The target is the flagellar protein FlaF from Aquisalinus.

Target sequence: MYNSGLAAKAYATSNRETASGKQIELKVFSSITARIAAADTDTVGGFAELAEAMHENVRLWNIIAVDVVDSDNQLSQDLRGMLLQLADFTSRHTMKVLRGEASRDVLVDINKAMIGGLSGIVPDAEEAA

Starting minibinder: ETEYAELIELLRDMIRMLADKRRAAGARGERMSEAEEKFLEALEELLEPVERFDRAERRRQRQ

Computed backbone of the complex, before any changes:
């Protein structure tokens, strides 16, 4: 059984020596976001790519939700609860997109906002590494 | 209501909570963490496009 922790670790392994742990999370977010935005739904292969990227996106948000619940991050408890609600929206919206009932665009925008929020904590010494 | 209406309400609650935290810290001569400052800014920028999605969905449902 494949879980989203394995996907995130695969990306982290490719970049572990050159980036901080937070920078690795940003790279995973960015890669998934680009795949969602770029998938060509006019083709069967492109729809399959969209579905795969969106399932990976849901798993990434579930990892974030678990990390928030584990209480070792610096976010306030109320913000943690709200991030869980955002992860739930992402999952429900994904199902609508895959049924052809909604646009993927809001998921791209949400991910870009999360990338922006996380970028402010990247250590200076790890900017490129 | 639309699913975007639920998201807008959530975003506004998150923005209010972080803005209140920033205000309280400022009153003590302190600053909110950089991560929370960046997250607040990102949430504020997200609200407008989501409101556009909401308006578009409401037009679709009326037709």

All structures and outcomes here are computed predictions, with no binding measurements behind them.

Round 1 makes K38E and A42G in the binder's second helix, where Lys38 rests on target Gly120 and Ala42 grazes target Ala113 and Gly117. The ranking hardly moves, so the starting sequence remains the working design. Glu38 lies against target Gly117 and Gly120, Gly42 skims target Ala113, and binder Met17 gains target Leu75. A positive charge at position 38 seems dispensable.

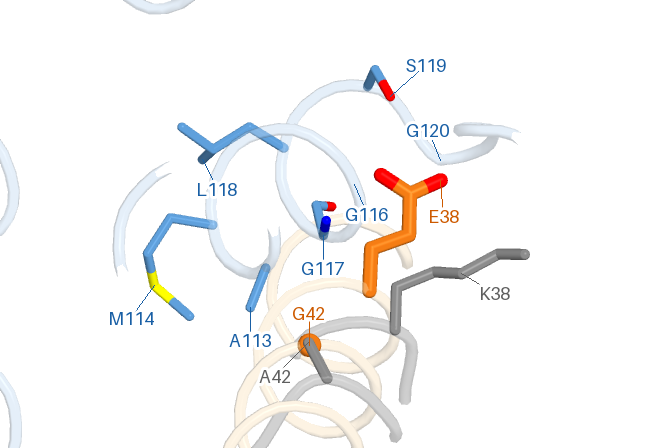
K38E and A42G near target Ala113, Gly117 and Gly120, with old side chains gray, new ones orange and target residues blue. These views use one predicted model apiece and draw its polar contacts as dashes; a bond that most other predictions lack is treated as absent in the text.

Round 2 pairs D13M with L46W. Asp13, in the binder's first helix, has no lasting target contact, while Leu46 sits against target Asp109, Ile110 and Ala113. The pair is expected to hurt. No reliable bound arrangement emerges, possibly because tryptophan is too bulky for the leucine's space.

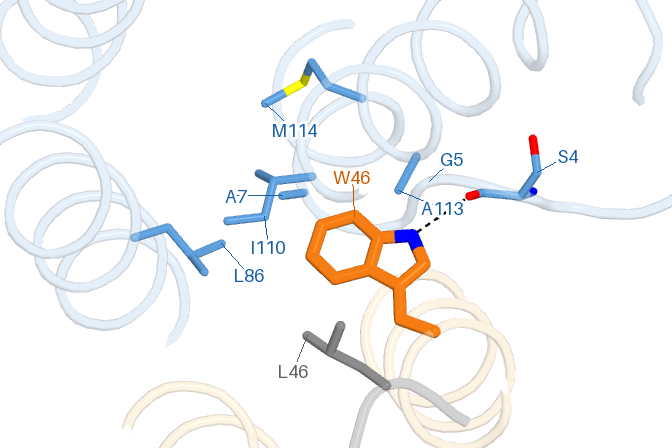
L46W beside target Ile110, Ala113 and Met114.

Round 3 tries M14I and E36D. Binder Met14 meets target Met82, and binder Glu36 brushes target Leu75 and Ser76. This variant ranks worse. Its placement is uncertain, so contacts cannot show whether the branched isoleucine or the shorter acid is responsible.

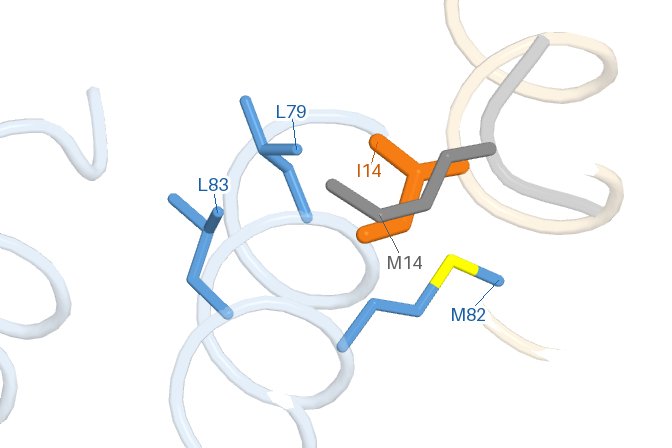
M14I with target Leu79, Met82 and Leu83.

Round 4 combines E36N and F39V. Binder Glu36 lies at the interface edge, whereas Phe39 nestles among target Leu79, Leu83, Met114 and Gly117. The result ranks far worse. The binder has no dependable placement, and a likely reason is that valine cannot fill the hydrophobic space the ring occupied.

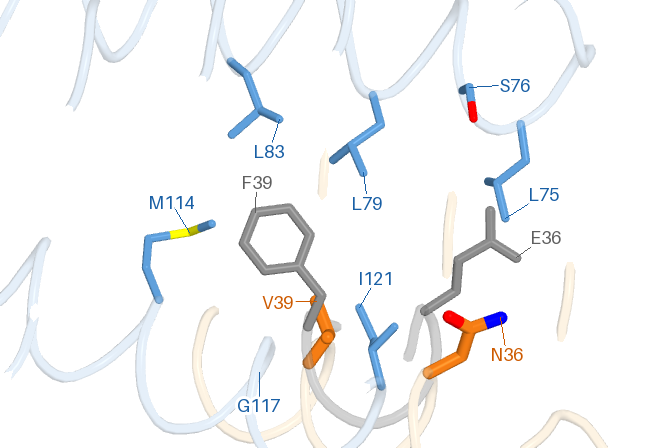
F39V and E36N among target Ser76, Leu79, Leu83 and Met114.

Round 5 introduces E3Y and E6A. In the binder's opening loop, Glu3 hydrogen-bonds to target His93 and pairs with target Lys96, while nearby Glu6 forms a salt bridge with target Arg92. These substitutions are expected to hurt. The complex is poorly defined, perhaps because both acids facing this basic patch are gone.

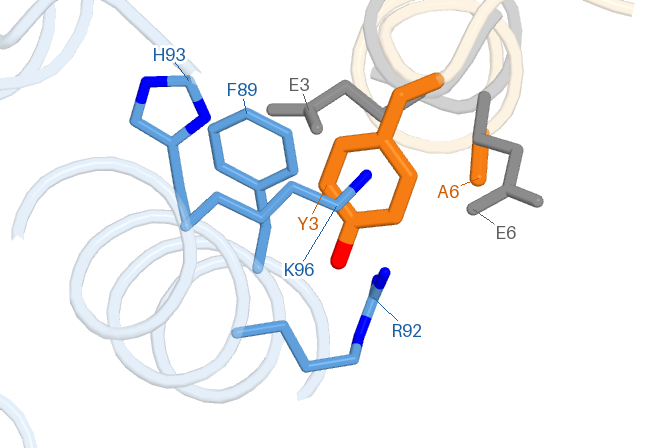
E3Y and E6A laid onto the earlier design's pose, near target Arg92, His93 and Lys96.

Round 6 makes K38L and L46V, replacing the lysine on target Gly120 and the leucine on target Asp109, Ile110 and Ala113. It ranks worse. With no trustworthy pose to inspect, one guess is that valine reaches too short a distance from position 46.

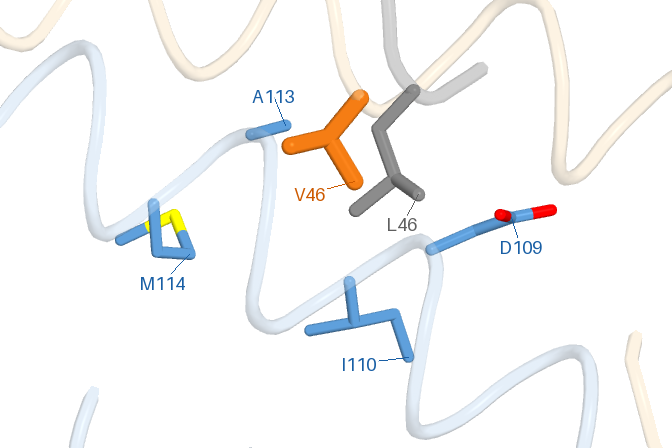
L46V opposite target Asp109, Ile110 and Ala113.

Round 7 tests E34R and A42Q in the second helix. Both old residues make only glancing contact, Glu34 with target Gly120 and Ala42 with target Ala113 and Gly117. The pair ranks far better and becomes the working design. Arg34 stays peripheral, but Gln42 settles against target Ala113 and Gly116. These small residues probably leave room that a longer side chain can fill, although the charge reversal at 34 may also contribute.

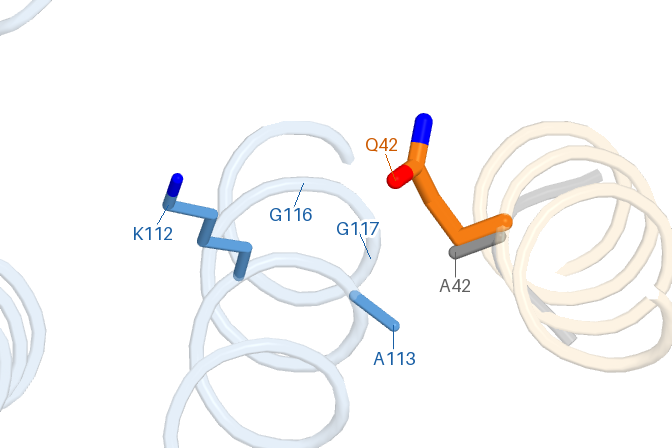
A42Q with target Lys112, Ala113, Gly116 and Gly117.

Round 8 brings Q42R and F53M. Binder Gln42 covers target Ala113 and Gly116, and Phe53, farther along its helix, leans on target Asp105 and Val106. The change is expected to hurt considerably. Both new residues keep the same partners, so the contacts do not explain the drop. Arginine might sit unfavorably near target Lys112.

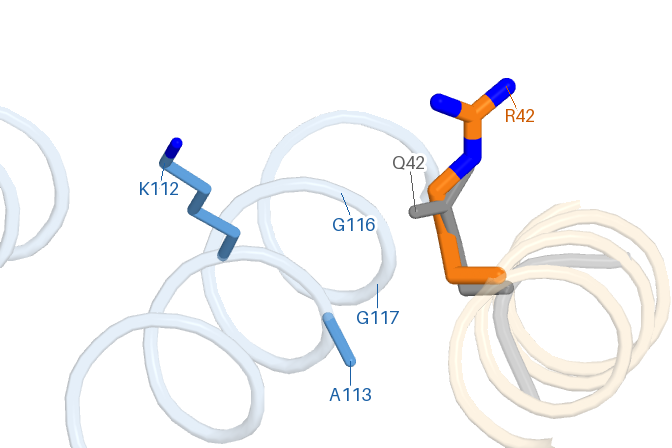
Q42R beside target Lys112, Ala113 and Gly116.

Round 9 applies E6V and Q42E to the acid paired with target Arg92 and the amide on target Ala113 and Gly116. The variant ranks worse. Glu42 keeps its neighbors, but Val6 makes no sustained contact, and binder Glu36, Lys38 and Leu46 lose target Leu75, Gly120 and Ala113, respectively. Either the missing salt bridge or the new charge at 42 could be the cause.

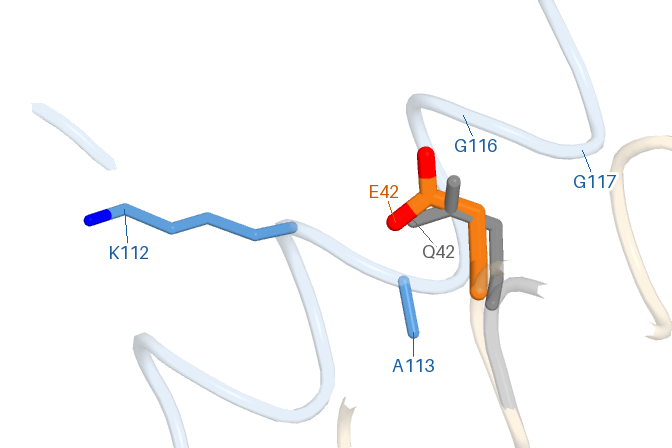
Q42E facing target Lys112, Ala113 and Gly116.

Round 10 tries E36R and V50A. Binder Glu36 now rests on target Leu75, and binder Val50 just reaches target Val106. Together they rank far worse. No convincing complex forms in the prediction, leaving the effects of the reversed charge and the smaller hydrophobic residue unresolved.

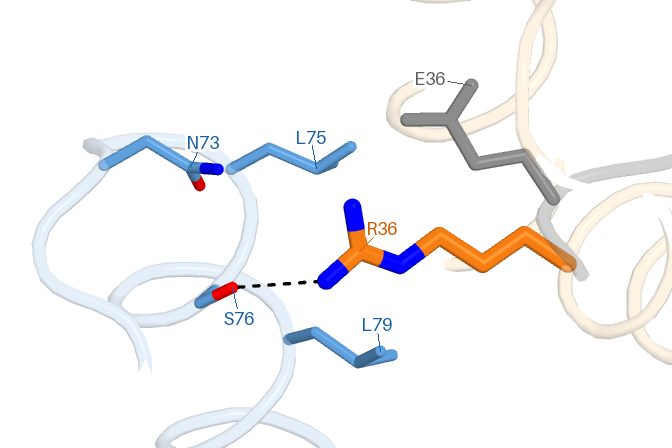
E36R near target Leu75, Ser76 and Leu79.

Round 11 makes E3D and Y4F. Binder Glu3 touches target Phe89, hydrogen-bonds to His93 and pairs with Lys96, while binder Tyr4 meets target His93 and Val106. The pair is expected to hurt. Asp3 retains target Phe89 and Lys96, and Phe4 retains target Val106, but neither holds His93. Binder Glu36 also loses target Leu75. Shortening the acid and removing the hydroxyl may loosen this end of the interface.

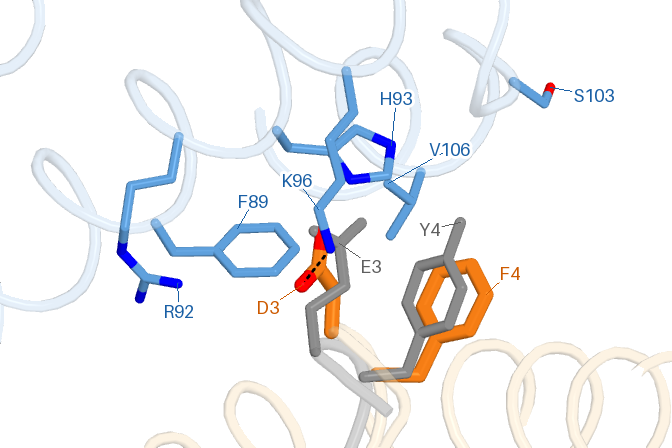
E3D and Y4F with target Phe89, His93, Lys96 and Val106.

Round 12 introduces M14H and F53K, replacing the methionine on target Met82 and the ring on target Asp105 and Val106. This is expected to help, and both substitutions enter the working design. His14 keeps target Met82 and adds a hydrogen bond to target Gln85, while Lys53 forms a salt bridge with target Asp109. Binder Glu3 trades target Phe89 and Lys96 for Ala102 and the Ser103 backbone, binder Glu6 gains target Phe89, and binder Tyr4 leaves target His93. The new polar pairings plausibly explain the gain, though neither is tested alone.

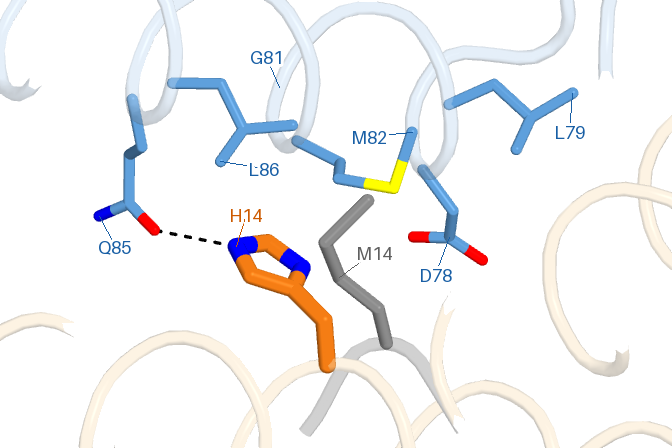
M14H beside target Met82, Gln85 and Leu86.

Round 13 tests H14F and A35G. Binder His14 engages target Met82 and Gln85, and binder Ala35 lightly contacts target Leu79 and Ile121. The design ranks worse. Phe14 lies against target Met82, Gln85 and Leu86 without the hydrogen bond, and Gly35 skims target Gly120 and Ile121. Binder Leu10 shifts from target Leu86 to Phe89, and binder Glu36 loses packing against target Ser76. The lost bond may matter, as may glycine's tendency to weaken helices.

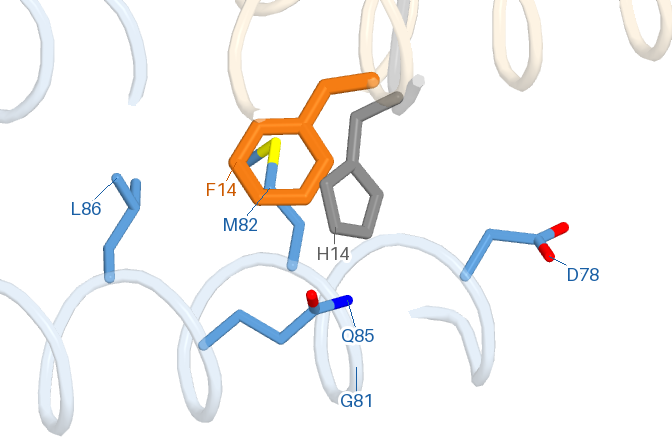
H14F among target Met82, Gln85 and Leu86.

Round 14 combines E6Q and K38L. Binder Glu6 contacts target Phe89 and Arg92, while binder Lys38 stretches over target Gly117 and Gly120. The combination is expected to hurt badly. Gln6 only brushes the arginine, and Leu38 the glycines. Binder Glu3 loses its bond to the target Ser103 backbone, and binder Met17 parts from target Asp78. Since glutamine preserves glutamate's size, lost charge is a reasonable suspect, but K38L has also appeared in an earlier losing pair.

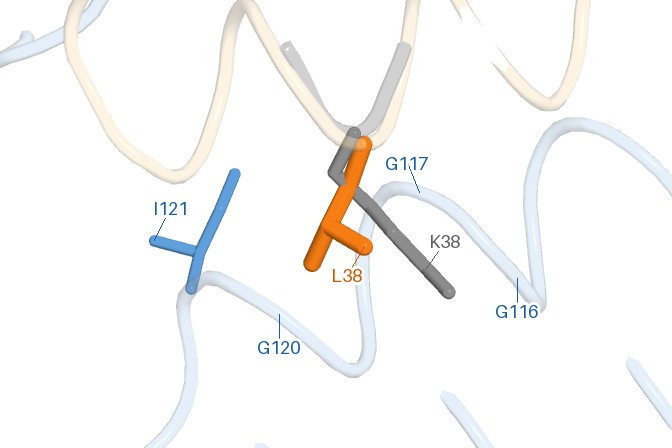
K38L opposite target Gly117, Gly120 and Ile121.

Round 15 makes M17V and L46M. Binder Met17 touches target Asp78, and binder Leu46 spans target Asp109, Ile110 and Ala113. The ranking is essentially level, and the working design stays. Val17 keeps its partner, Met46 keeps all but target Ala113, and binder Phe39 loses target Leu118. Flexible methionine seems close enough to leucine in size to stand in for it.

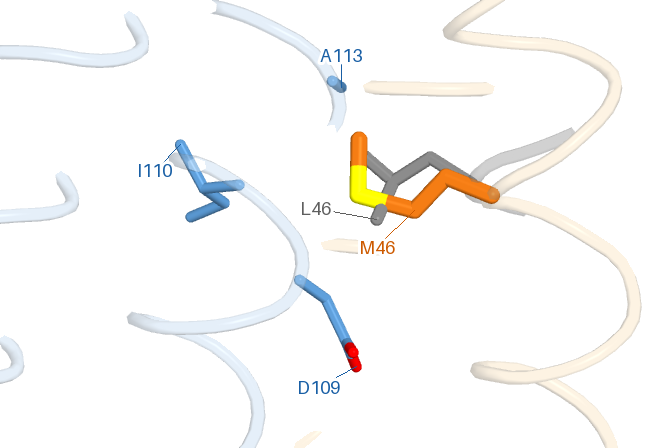
L46M with target Asp109, Ile110 and Ala113.

Round 16 pairs L10I with P49I. Leu10, in the binder's first helix, lies on target Gln85 and Leu86, and Pro49, in the second, has no regular target partner. The variant ranks better and is carried forward. Ile10 contacts target Gln85 and Phe89, Ile49 grazes target Asp109, and binder Glu3 gains packing against target Ser103. The gain could reflect a better fit at 10 or a steadier helix without proline.

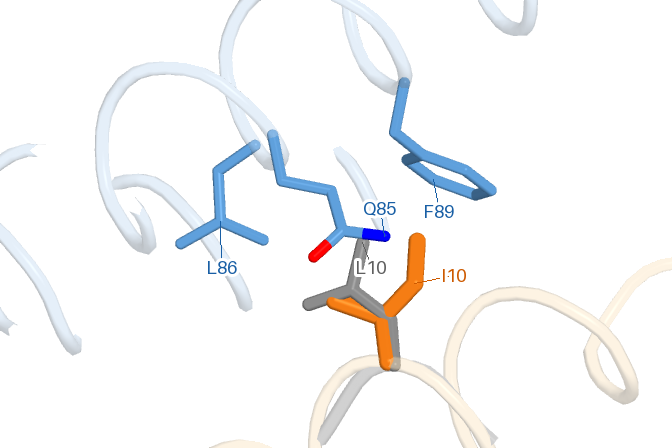
L10I near target Gln85, Leu86 and Phe89.

Round 17 tries A35H and E36Q. Binder Ala35 rests on target Ile121, while binder Glu36 hydrogen-bonds to target Ser76, touches Leu79 and lies near the similarly charged Asp78. The pair ranks far worse. His35 keeps target Ile121 and bonds to the Gly120 backbone, but Gln36 scarcely reaches target Ser76, and binder Lys38 loses target Gly120. These losses apparently outweigh the new bond and any relief of repulsion.

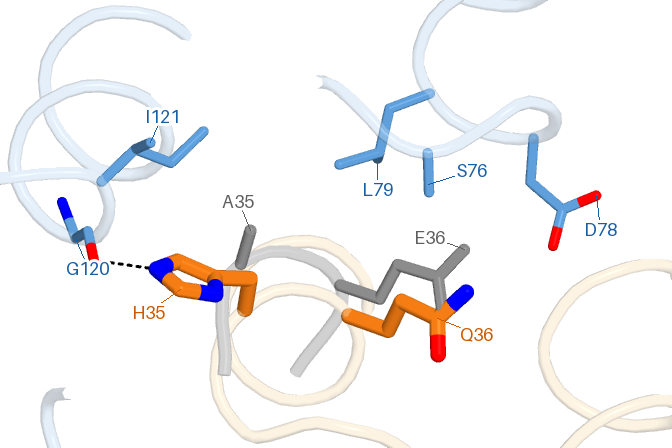
E36Q and A35H with target Ser76, Asp78, Gly120 and Ile121.

Round 18 introduces Y4W and L7K in the first helix, where Tyr4 meets target Val106 and Leu7 sits among target Phe89, Val106 and Ile110. They are expected to hurt severely. The binder cannot be placed with confidence. Putting a charge into that hydrophobic patch is a likely cause, with tryptophan's bulk another possibility.

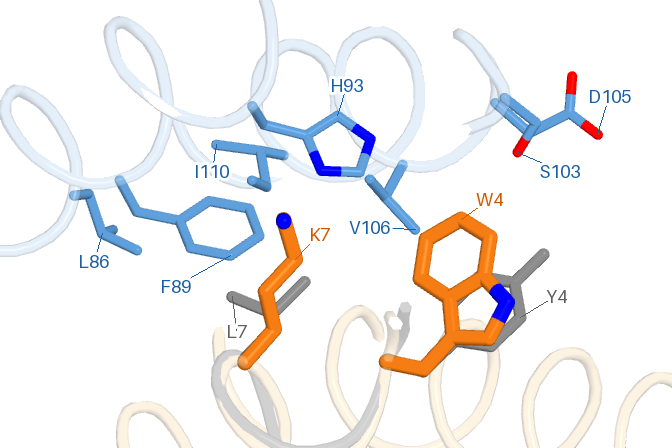
L7K and Y4W laid onto the earlier design's pose, near target Phe89, Val106 and Ile110.

Round 19 makes E3Y and Q42I. Binder Glu3 touches target Ala102 and hydrogen-bonds to the backbone and side chain of Ser103, while binder Gln42 covers target Ala113 and Gly116. This ranks worse. Tyr3 lies against target His93, Ala102 and Ser103 without those bonds, Ile42 keeps only target Ala113, and binder Lys38 loses target Gly120. Packing probably fails to make up for the missing hydrogen bonds and glutamine's reach.

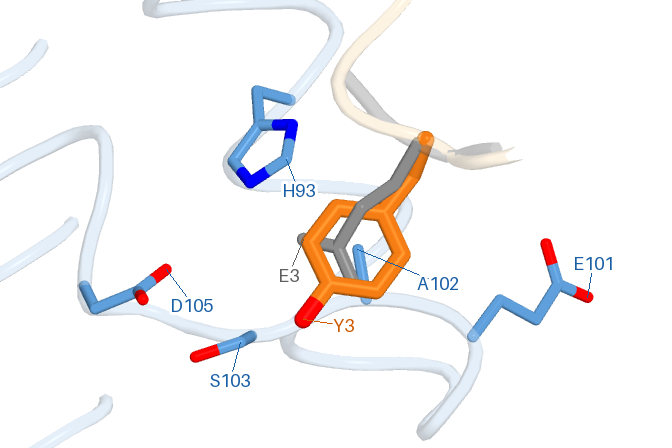
E3Y beside target His93, Ala102 and Ser103.

The best design overall is the working design from round 16. It carries L10I, M14H, E34R, A42Q, P49I and F53K, ranks far better than the start and has a confidently predicted interface.

Final sequence: ETEYAELIEILRDHIRMLADKRRAAGARGERMSRAEEKFLEQLEELLEIVERKDRAERRRQRQ

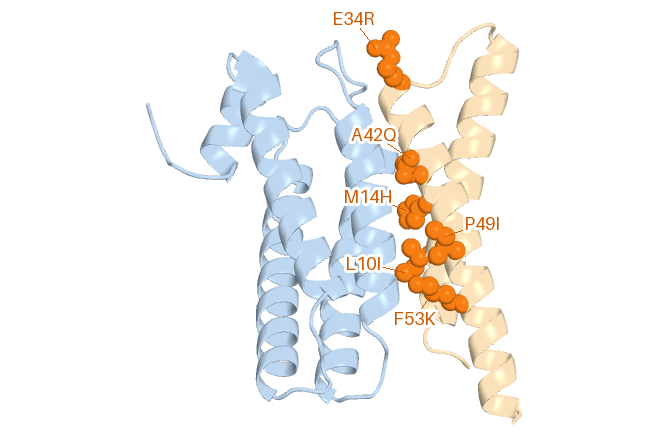
The whole final complex, with the target pale blue, the binder pale orange and side chains that differ from the start as orange spheres.

The predictions favor a hydrophobic center on the binder's two helices, although every substitution comes paired with another, so preferences at single positions are inferences. The binder appears to need a large ring at 39 against target Leu79, Met82, Met114 and Leu118, and a nonpolar residue such as leucine at 7 against target Phe89, Val106 and Ile110. Leucine or methionine suits position 46, over target Asp109 and Ile110. Binder Tyr4, Ile10 and Leu43 complete this surface, and neutral Gln42 reaches across target Ala113 and Gly116.

Around that center, the predictions favor matched polar side chains. Binder Glu3 bonds to target Ser103, Glu6 to target Arg92, His14 to target Gln85 and Glu36 to target Ser76. Binder Lys53 pairs with target Asp109, and the never-substituted Lys21 with target Asp78. Replacing the helical proline at 49 may help as well.

The changes to avoid in the binder are those found in the lower-ranking designs: replacing the glutamates at 3, 6 or 36, even conservatively, shrinking Phe39, putting a charge at 7 or 42, using leucine at 38, or fitting position 46 with a residue as large as tryptophan or as short as valine.